# Mutating a minibinder against ribose 5-phosphate isomerase B

Target, ribose 5-phosphate isomerase B: MKIAIGGDHAGFGLKDDLKTLIESLGHEVEDMGACSTEPSDYPDFARSVGEAVRDGRVERGILVCGSGAGVTVAANKIRGVRATLAHDVYTAHQGVEHDDVNVITMGARIIGPAIATEVVTAFLKAKFSGEERHVRRLNKVLELEAEN

Starting binder: GSGFTPEELEQQLESQERSLLRIGLTFKNNPEMKDDLEDFLRFIKEMDESSPFGEHYRIVRNTVEQ

Computed backbone of the complex, before any changes:
Amino acid sequence: MKIAIGGDHAGFGLKDDLKTLIESLGHEVEDMGACSTEPSDYPDFARSVGEAVRDGRVERGILVCGSGAGVTVAANKIRGVRATLAHDVYTAHQGVEHDDVNVITMGARIIGPAIATEVVTAFLKAKFSGEERHVRRLNKVLELEAEN
Amino acid sequence: GSGFTPEELEQQLESQERSLLRIGLTFKNNPEMKDDLEDFLRFIKEMDESSPFGEHYRIVRNTVEQ
């Protein structure tokens, strides 16, 4: 798959580690920044990753910040993005399988590279189930997006 | 650097293992969640086979399947 990754200064080191992981899993990764640990604003990276997903330039996105909370809010403002904060493998897996999550977010101050490796691995291996109940619920989420 | 010690990283993996055990045993102990149990065990098997930390998933799988 093609994957976009981004994060602010707090996520820079973990983002760099995750790029190597994503490539080792056989995926192509595009780094949307930040490019250093100098202070930056998380909505800028939510925008660039979210737009890449929305526009079909990449299949999924990953955002790494201090806690992941704010960047999750920002990413979900972009039409076509279904983002979830994922600090455990079950959330990452289930979000894709049941809810067609296309962006995961995480906090580099919350989880280290061992758990982040597992979370990203689960996220990238998971596929949307396509089951009737999951499609029905996804369509209701899409209706909410279209109305607002 | 992550800013976590090796001990802290191991504790994070152990905490995830305990959480996965709790989730899996909840599915096992509720007959109405049979499909959820099957999906869970398939996911755990995939992680056991692909993760560099597969032993944690193997423990979960072996415990829940018994």
């Amino acid at each position: 798959m093609k994957i976009a990754i981004g994060g602010d200064h707090a996520g820079f080191g973990l983002k760099d580690d995750l790029k190597t992981l994503i490539e080792s899993l056989g995926h192509e990764v595009e780094d949307m920044g930040a490019c250093s640990t100098e202070p930056s604003d998380y909505p800028d990276f939510a925008r660039s990753v979210g737009e890449a997903v929305r526009d079909g330039r990449v299949e999924r996105g990953i955002l790494v910040c201090g806690s992941g909370a704010g960047v999750t809010v920002a990413a979900n403002k972009i039409r076509g993005v279904r983002a979830t904060l994922a600090h455990d493998v079950y959330t990452a897996h289930q979000g894709v399988e049941h809810d067609d999550v296309n962006v995961i977010t995480m906090g580099a101050r919350i989880i280290g590279p061992a758990i982040a490796t597992e979370v990203v691995t689960a996220f990238l291996k998971a596929k949307f189930s396509g089951e009737e109940r999951h499609v029905r619920r996804l369509n209701k989420v899409l209706e909410l997006e279209a109305e607002n | 650097g992550s800013g976590f010690t090796p001990e802290e990283l191991e504790q994070q993996l152990e905490s995830q293992e305990r959480s996965l055990l709790r989730i899996g045993l909840t599915f096992k102990n509720n007959p109405e969640m049979k499909d959820d149990l099957e999906d869970f065990l398939r996911f755990i098997k995939e992680m056991d086979e692909s993760s560099p930390f597969g032993e944690h998933y193997r423990i979960v799988r072996n415990t829940v399947e018994q």

All structures and binding effects here are computational predictions, not experimental measurements.

## G1S and S50M

Binder Gly1 has no steady contact with the target, and Ser50, on the binder's second helix, only grazes target Lys125. With both mutated, predicted binding is improved, and this design becomes the running best. Ser1 still makes no lasting contact, while Met50 lies against target Thr121 and Lys125. Its longer, nonpolar side chain probably explains the gain, though the mutations are not tested separately.

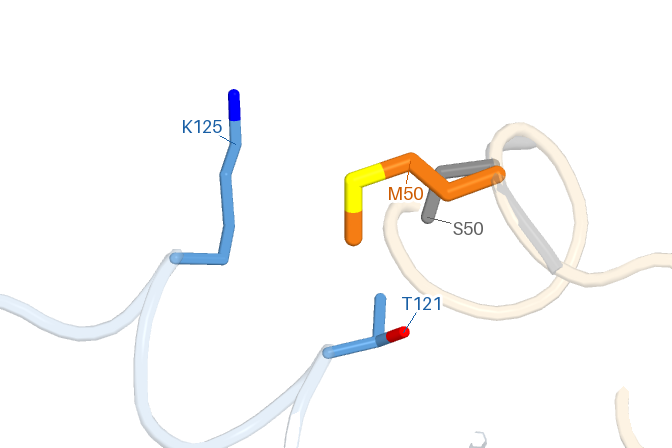
S50M beside target Thr121 and Lys125, with the old side chain gray, the new one orange and target residues blue. Here and below, any dashes link polar atoms that lie close in one sampled model; the description keeps to bonds found in a majority of the models.

## Q12E

Gln12, on the binder's first helix, hydrogen-bonds to the backbone of target Gly112 and rests against Ile115. The glutamate version ranks worse. It keeps both interactions, but binder Leu9 loses target Gly112, and binder Gln16 loses its hydrogen bond to the Val89 backbone. A charge here may unsettle the neighboring contacts.

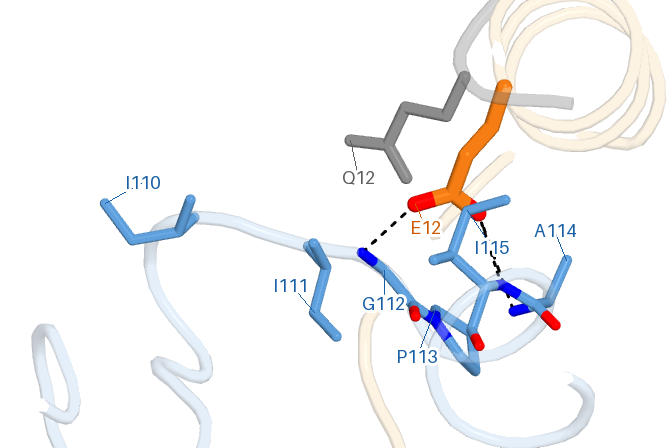
Q12E with the target stretch from Ile110 to Ile115.

## L20F, M47P and F53M

Binder Leu20 touches target Val89, Met47 covers Glu118, Thr121 and Ala122, and loop residue Phe53 meets Ala114 and Glu118. This design is expected to be a far weaker binder, and it cannot be placed reliably on the target. Proline inside the second helix is a natural suspect, since it breaks backbone hydrogen bonding, but the other mutations may contribute.

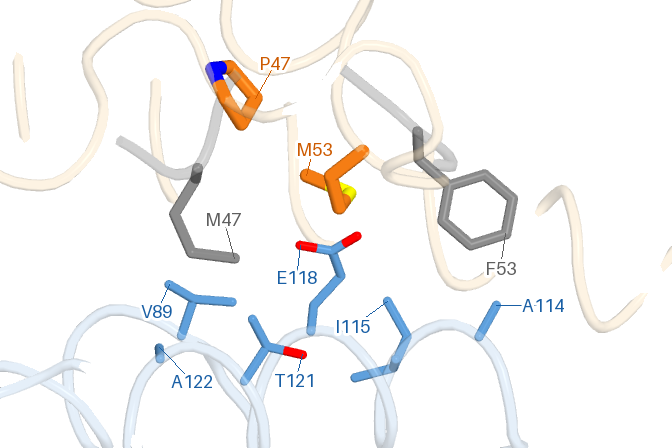
F53M and M47P near target Ala114, Glu118, Thr121 and Ala122.

## Q16M

Binder Gln16 sits against target Val89 and Ile115 and hydrogen-bonds to the Val89 backbone. With methionine, predicted binding is essentially unchanged, and the running best keeps glutamine. Met16 touches the same residues plus Glu118, while binder Leu13 loses Ile115. Extra packing may roughly compensate for the missing hydrogen bond.

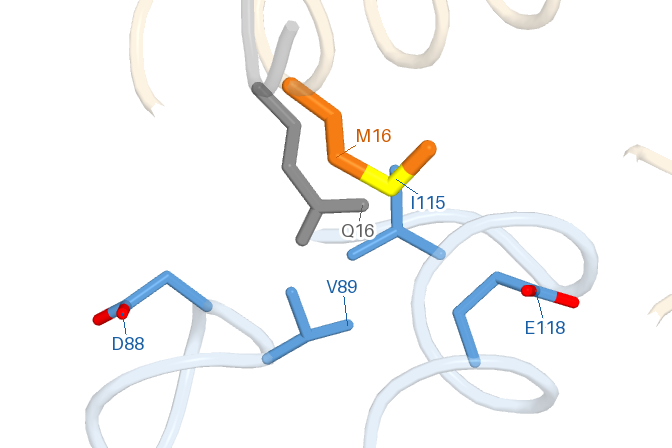
Q16M among target Asp88, Val89, Ile115 and Glu118.

## F4L and R42M

Phe4, in the binder's opening loop, lies on target Ile111 and Gly112, and binder Arg42 forms a salt bridge with target Glu97. Replacing both is computed to be unfavorable. Leu4 touches Pro113 instead, Met42 finds no steady partner, and binder Ser2, Leu9 and Gln12 each lose an interaction with the target. Either the missing ring or the broken charge pair could be responsible.

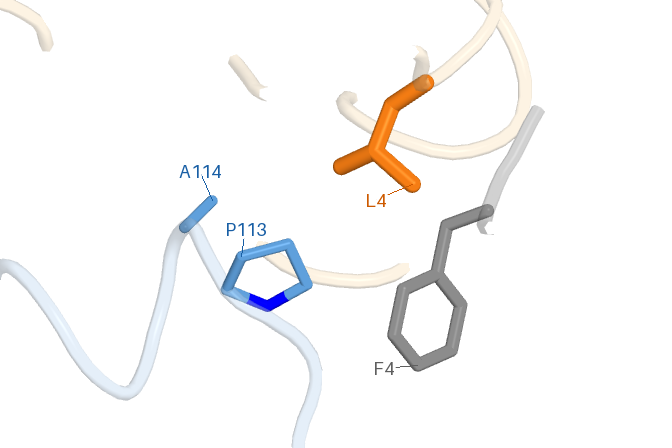
F4L near target Pro113 and Ala114, with the old binder laid onto the new pose.

## F4Y

This mutation adds a hydroxyl to the binder ring that covers target Ile111 and Gly112. Predicted binding is reduced. Tyr4 keeps those partners and adds Pro113, but binder Ser2 loses Pro113, Leu9 moves from Gly112 to Ala114, and Leu13 loses Ala114. Accommodating the hydroxyl seems to shift this end of the binder.

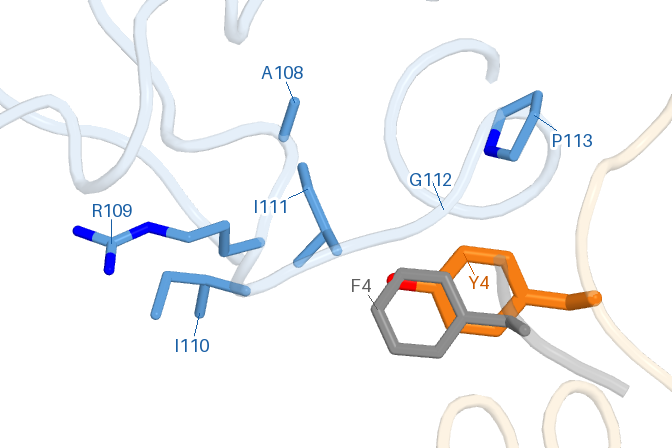
F4Y along the target segment from Ala108 to Pro113.

## Q16K, L20W and F53Y

Binder Gln16 and Leu20 both contact target Val89, with Gln16 also reaching Ile115, while Phe53 touches Ala114 and Glu118. The design ranks far worse and has no trustworthy bound structure. A charge and a bulky tryptophan might crowd the area around Val89, but no single mutation can be blamed.

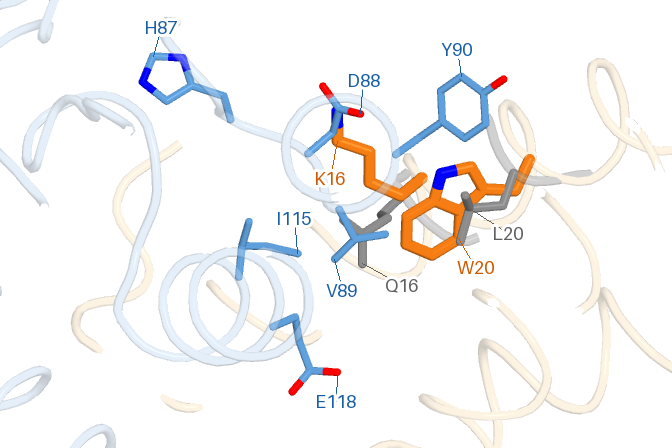
Q16K and L20W near target Val89, Tyr90 and Ile115, with the variant laid onto the earlier design's pose.

## L13R and M47I

Binder Leu13 fits against target Ala114 and Ile115, and Met47 spans Glu118, Thr121 and Ala122. A weaker binder is expected from this pair. Arg13 only skims its nonpolar patch, Ile47 retains just Ala122, and binder Phe53 loses Ala114. The lost packing apparently outweighs new contacts elsewhere, including a salt bridge from binder Asp39 to target Arg133.

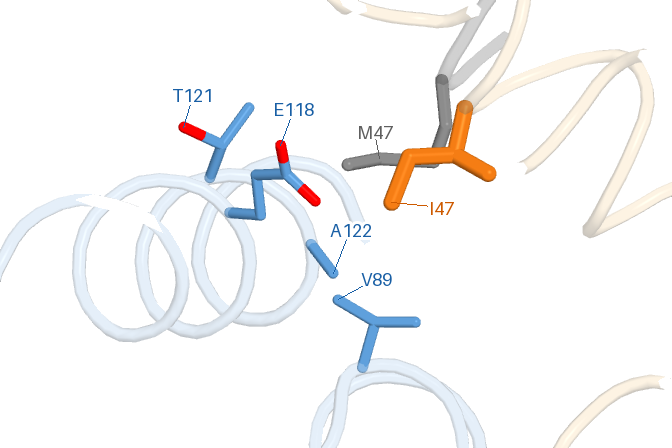
M47I beside target Glu118, Thr121 and Ala122.

## L13F, Q16S and E46L

Binder Leu13 and Gln16 share target Ile115 and also touch Ala114 and Val89, respectively; Glu46 has no steady partner. Together the mutations rank worse, and the binder's position becomes uncertain. Phenylalanine may be too large and serine too short for these sites, but there are no dependable contacts to confirm that.

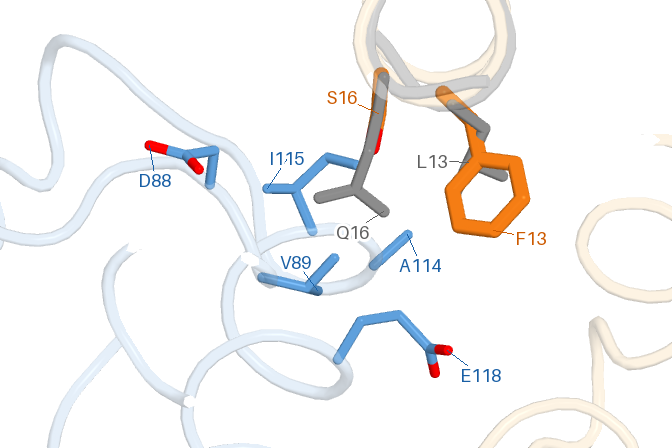
L13F and Q16S near target Val89, Ala114 and Ile115.

## L9M and Q16R

Leu9, on the binder's first helix, touches target Gly112, and Gln16 contacts Ile115 and bonds to the Val89 backbone. Predicted binding is reduced in this design. Met9 shifts to Pro113, and Arg16 gives up Val89 for a salt bridge with Glu118. Binder Leu13 loses Ile115, although Glu46 and Ser51 gain packing. The new charge pair does not appear to compensate for the rearrangement.

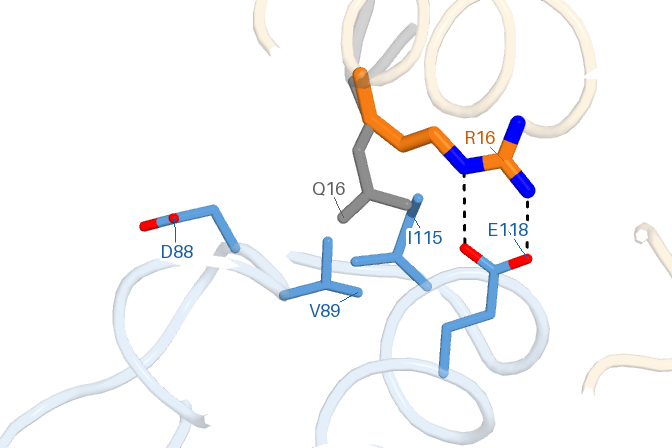
Q16R with target Val89, Ile115 and Glu118.

## Q12L, Q16A and F40E

Binder Gln12 and Gln16 hydrogen-bond to the target backbone at Gly112 and Val89, and Phe40 leans on target Tyr90. The combination is computed to be highly unfavorable, with no clear binding arrangement. Removing both side-chain amides while swapping an aromatic contact for a charge plausibly costs too much at once.

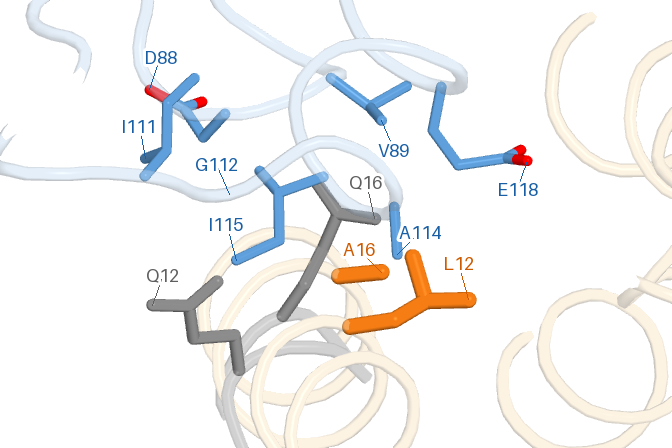
Q16A and Q12L near target Val89, Gly112 and Ile115.

## Y57Q

Tyr57, on the binder's third helix, hydrogen-bonds to target Glu118. Glutamine here is expected to make a weaker binder. The hydrogen bond survives, so the contacts do not explain the drop. Perhaps the rigid ring holds its donor in place better or supports the binder's fold.

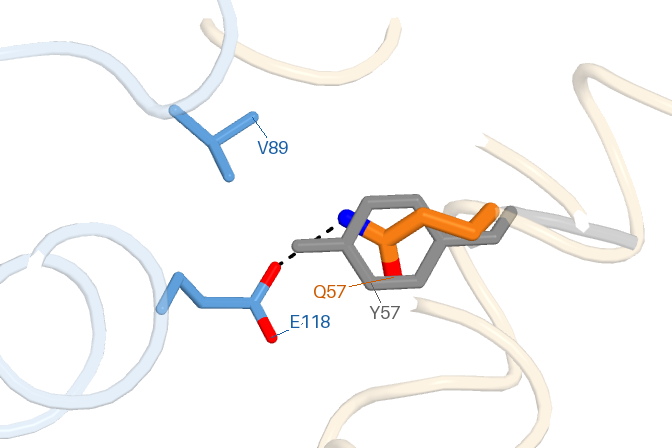
Y57Q beside target Val89 and Glu118.

## F43G and E46M

Phe43, on the binder's second helix, contacts target Val89, Tyr90, His93 and Ala122, whereas Glu46 has no lasting contact. Predicted binding is sharply reduced, and the complex cannot be modelled with confidence. Glycine is the likelier cause, because it removes a central side chain and tends to destabilize helices.

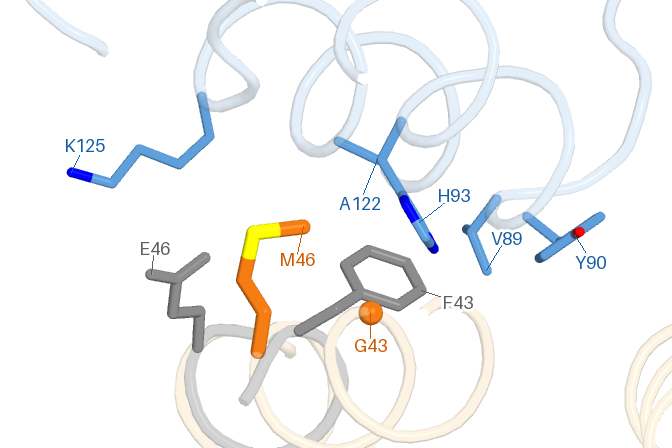
F43G and E46M facing target Val89, Tyr90, His93, Ala122 and Lys125.

## F4L and Q12F

Binder Phe4 covers target Ile111 and Gly112, while Gln12 bonds to the Gly112 backbone and touches Ile115. This pair ranks far worse, leaving the binding position unresolved. Both mutations affect the grip on the same target loop, and a phenylalanine side chain cannot replace glutamine's hydrogen bond, which may explain the result.

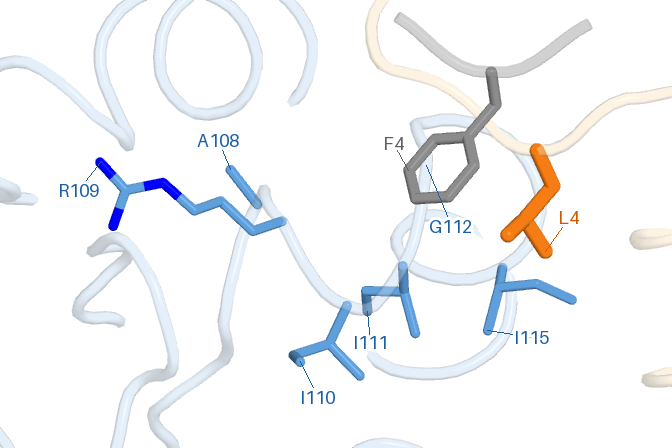
F4L beside target Ile110, Ile111 and Gly112.

## L9F, E46P and Y57F

Binder Leu9 touches target Gly112, Glu46 has no steady partner, and Tyr57 donates a hydrogen bond to Glu118. The design is expected to be a much weaker binder, and no reliable complex emerges. A helical proline and the loss of the tyrosine hydroxyl are both plausible causes, as is extra bulk at position 9.

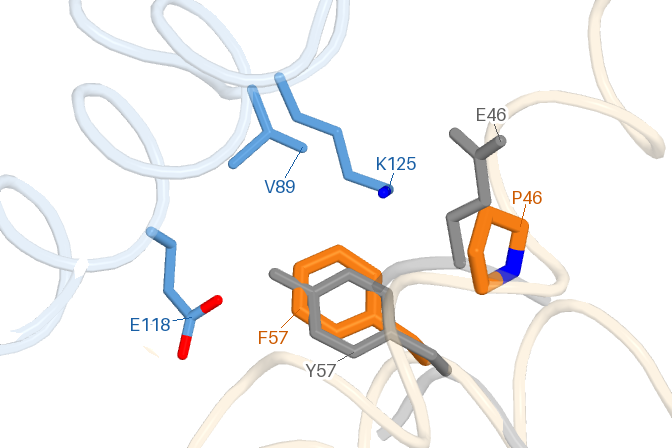
Y57F and E46P near target Val89, Glu118 and Lys125.

## L9N, F43L and F53K

Binder Leu9 rests on target Gly112, Phe43 contacts Val89, Tyr90, His93 and Ala122, and Phe53 touches Ala114 and Glu118. Predicted binding is greatly improved, and all three mutations enter the running best.

Asn9 nestles against target Pro113 and Ala114 and hydrogen-bonds to the Ala114 backbone. Leu43 keeps the old partners except Ala122, while Lys53 only brushes Glu118. Binder Glu46 now hydrogen-bonds to target His93 and lies against Lys125. Asparagine probably anchors the first helix, and the smaller leucine may let the second settle better, but their contributions are not isolated.

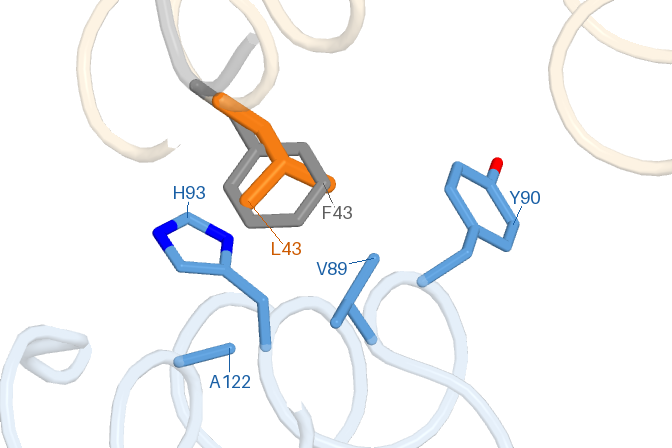
F43L among target Val89, Tyr90, His93 and Ala122.

## K53Y

In the running best, binder Lys53 makes only glancing contact with target Glu118. Tyrosine is computed to be favorable and is carried forward. Its ring lies against Ala114 and Glu118, restoring the contacts phenylalanine made, and binder Gln16 gains target Asp88. This single mutation suggests that a broad ring serves better here than a positive charge near the glutamate.

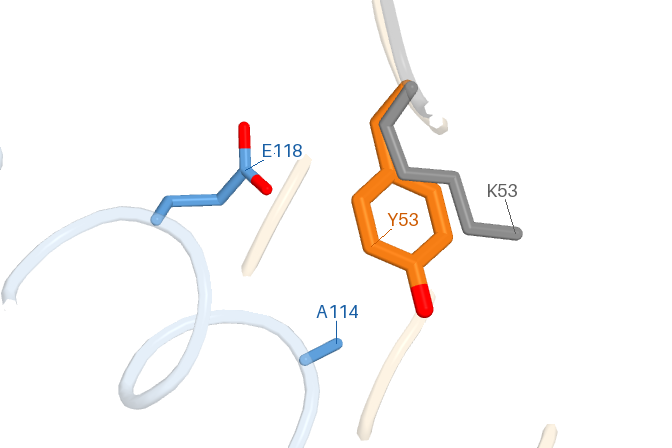
K53Y beside target Ala114 and Glu118.

## N9L and D39N

Binder Asn9 touches target Pro113 and bonds to the Ala114 backbone. Binder Asp39 hydrogen-bonds to target His98 but sits near the like-charged Glu97. Mutating both ranks far worse. Leu9 hardly reaches Ala114, binder Phe4 loses target Arg109 and Ile110, and Gln16 loses Asp88. Asn39 removes the repulsion and bonds to target Gln94 and Glu97 instead, so the lost anchor at position 9 looks the likelier cause.

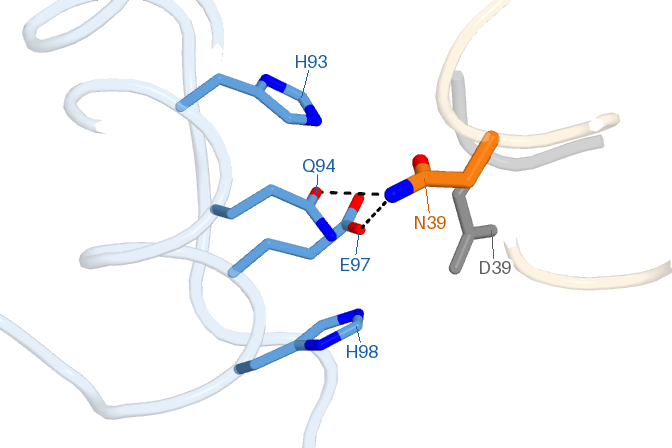
D39N near target Gln94, Glu97 and His98.

## N9D, F40Y and L43Q

Binder Asn9 holds target Pro113 and Ala114, Phe40 touches Tyr90, and Leu43 covers Val89, Tyr90 and His93. Predicted binding is greatly reduced, so the running best stands. Asp9 and Tyr40 preserve their contacts, but Gln43 abandons Val89 and Tyr90 and hydrogen-bonds to His93. Binder Asp39 and Glu46 lose their bonds to the target histidines. A polar side chain on this hydrophobic patch is the leading suspect, though the charge at position 9 could also matter.

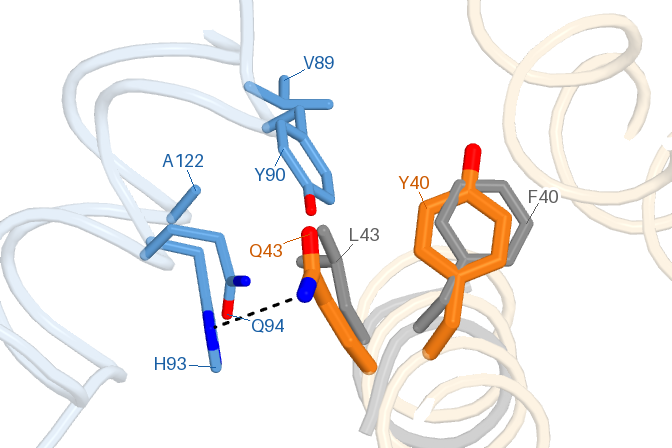
L43Q and F40Y with target Val89, Tyr90 and His93.

## What this target wants from a binder

The best design overall carries G1S, L9N, F43L, S50M and F53Y, and ranks far better than the start.

Final binder: SSGFTPEENEQQLESQERSLLRIGLTFKNNPEMKDDLEDFLRLIKEMDEMSPYGEHYRIVRNTVEQ

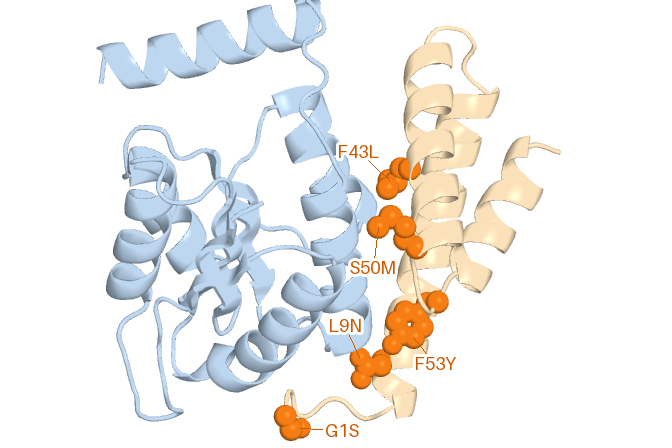
The final complex, with the target pale blue, the binder pale orange and side chains that differ from the start as orange spheres.

The predictions favor neutral amides that reach the target's backbone: binder Asn9 to Ala114, Gln12 to Ile110 and Gly112, and Gln16 to Val89, although methionine does about as well at 16. Nearby, they favor binder Phe4 over the target loop from Arg109 to Gly112, and Leu13 against Ala114 and Ile115.

Target Val89 and Tyr90 appear to need hydrophobic cover, supplied by binder Leu20, Ile23, Phe27, Phe40 and Leu43. Binder Met47 and Met50 offer long, flexible side chains to the target helix from Glu118 to Lys125, while Tyr53 and Tyr57 put rings against Glu118, with Tyr57 adding a hydrogen bond. Binder Asp39, Arg42 and Glu46 pair with target His98, Glu97 and His93, respectively.

The predictions disfavor glutamate at binder position 12, tyrosine at 4 and glutamine at 57. With less certainty, because these come in combinations, they also argue against helical prolines, glycine or glutamine at 43, positive charges at 13 or 16, and larger rings at 13 or 20.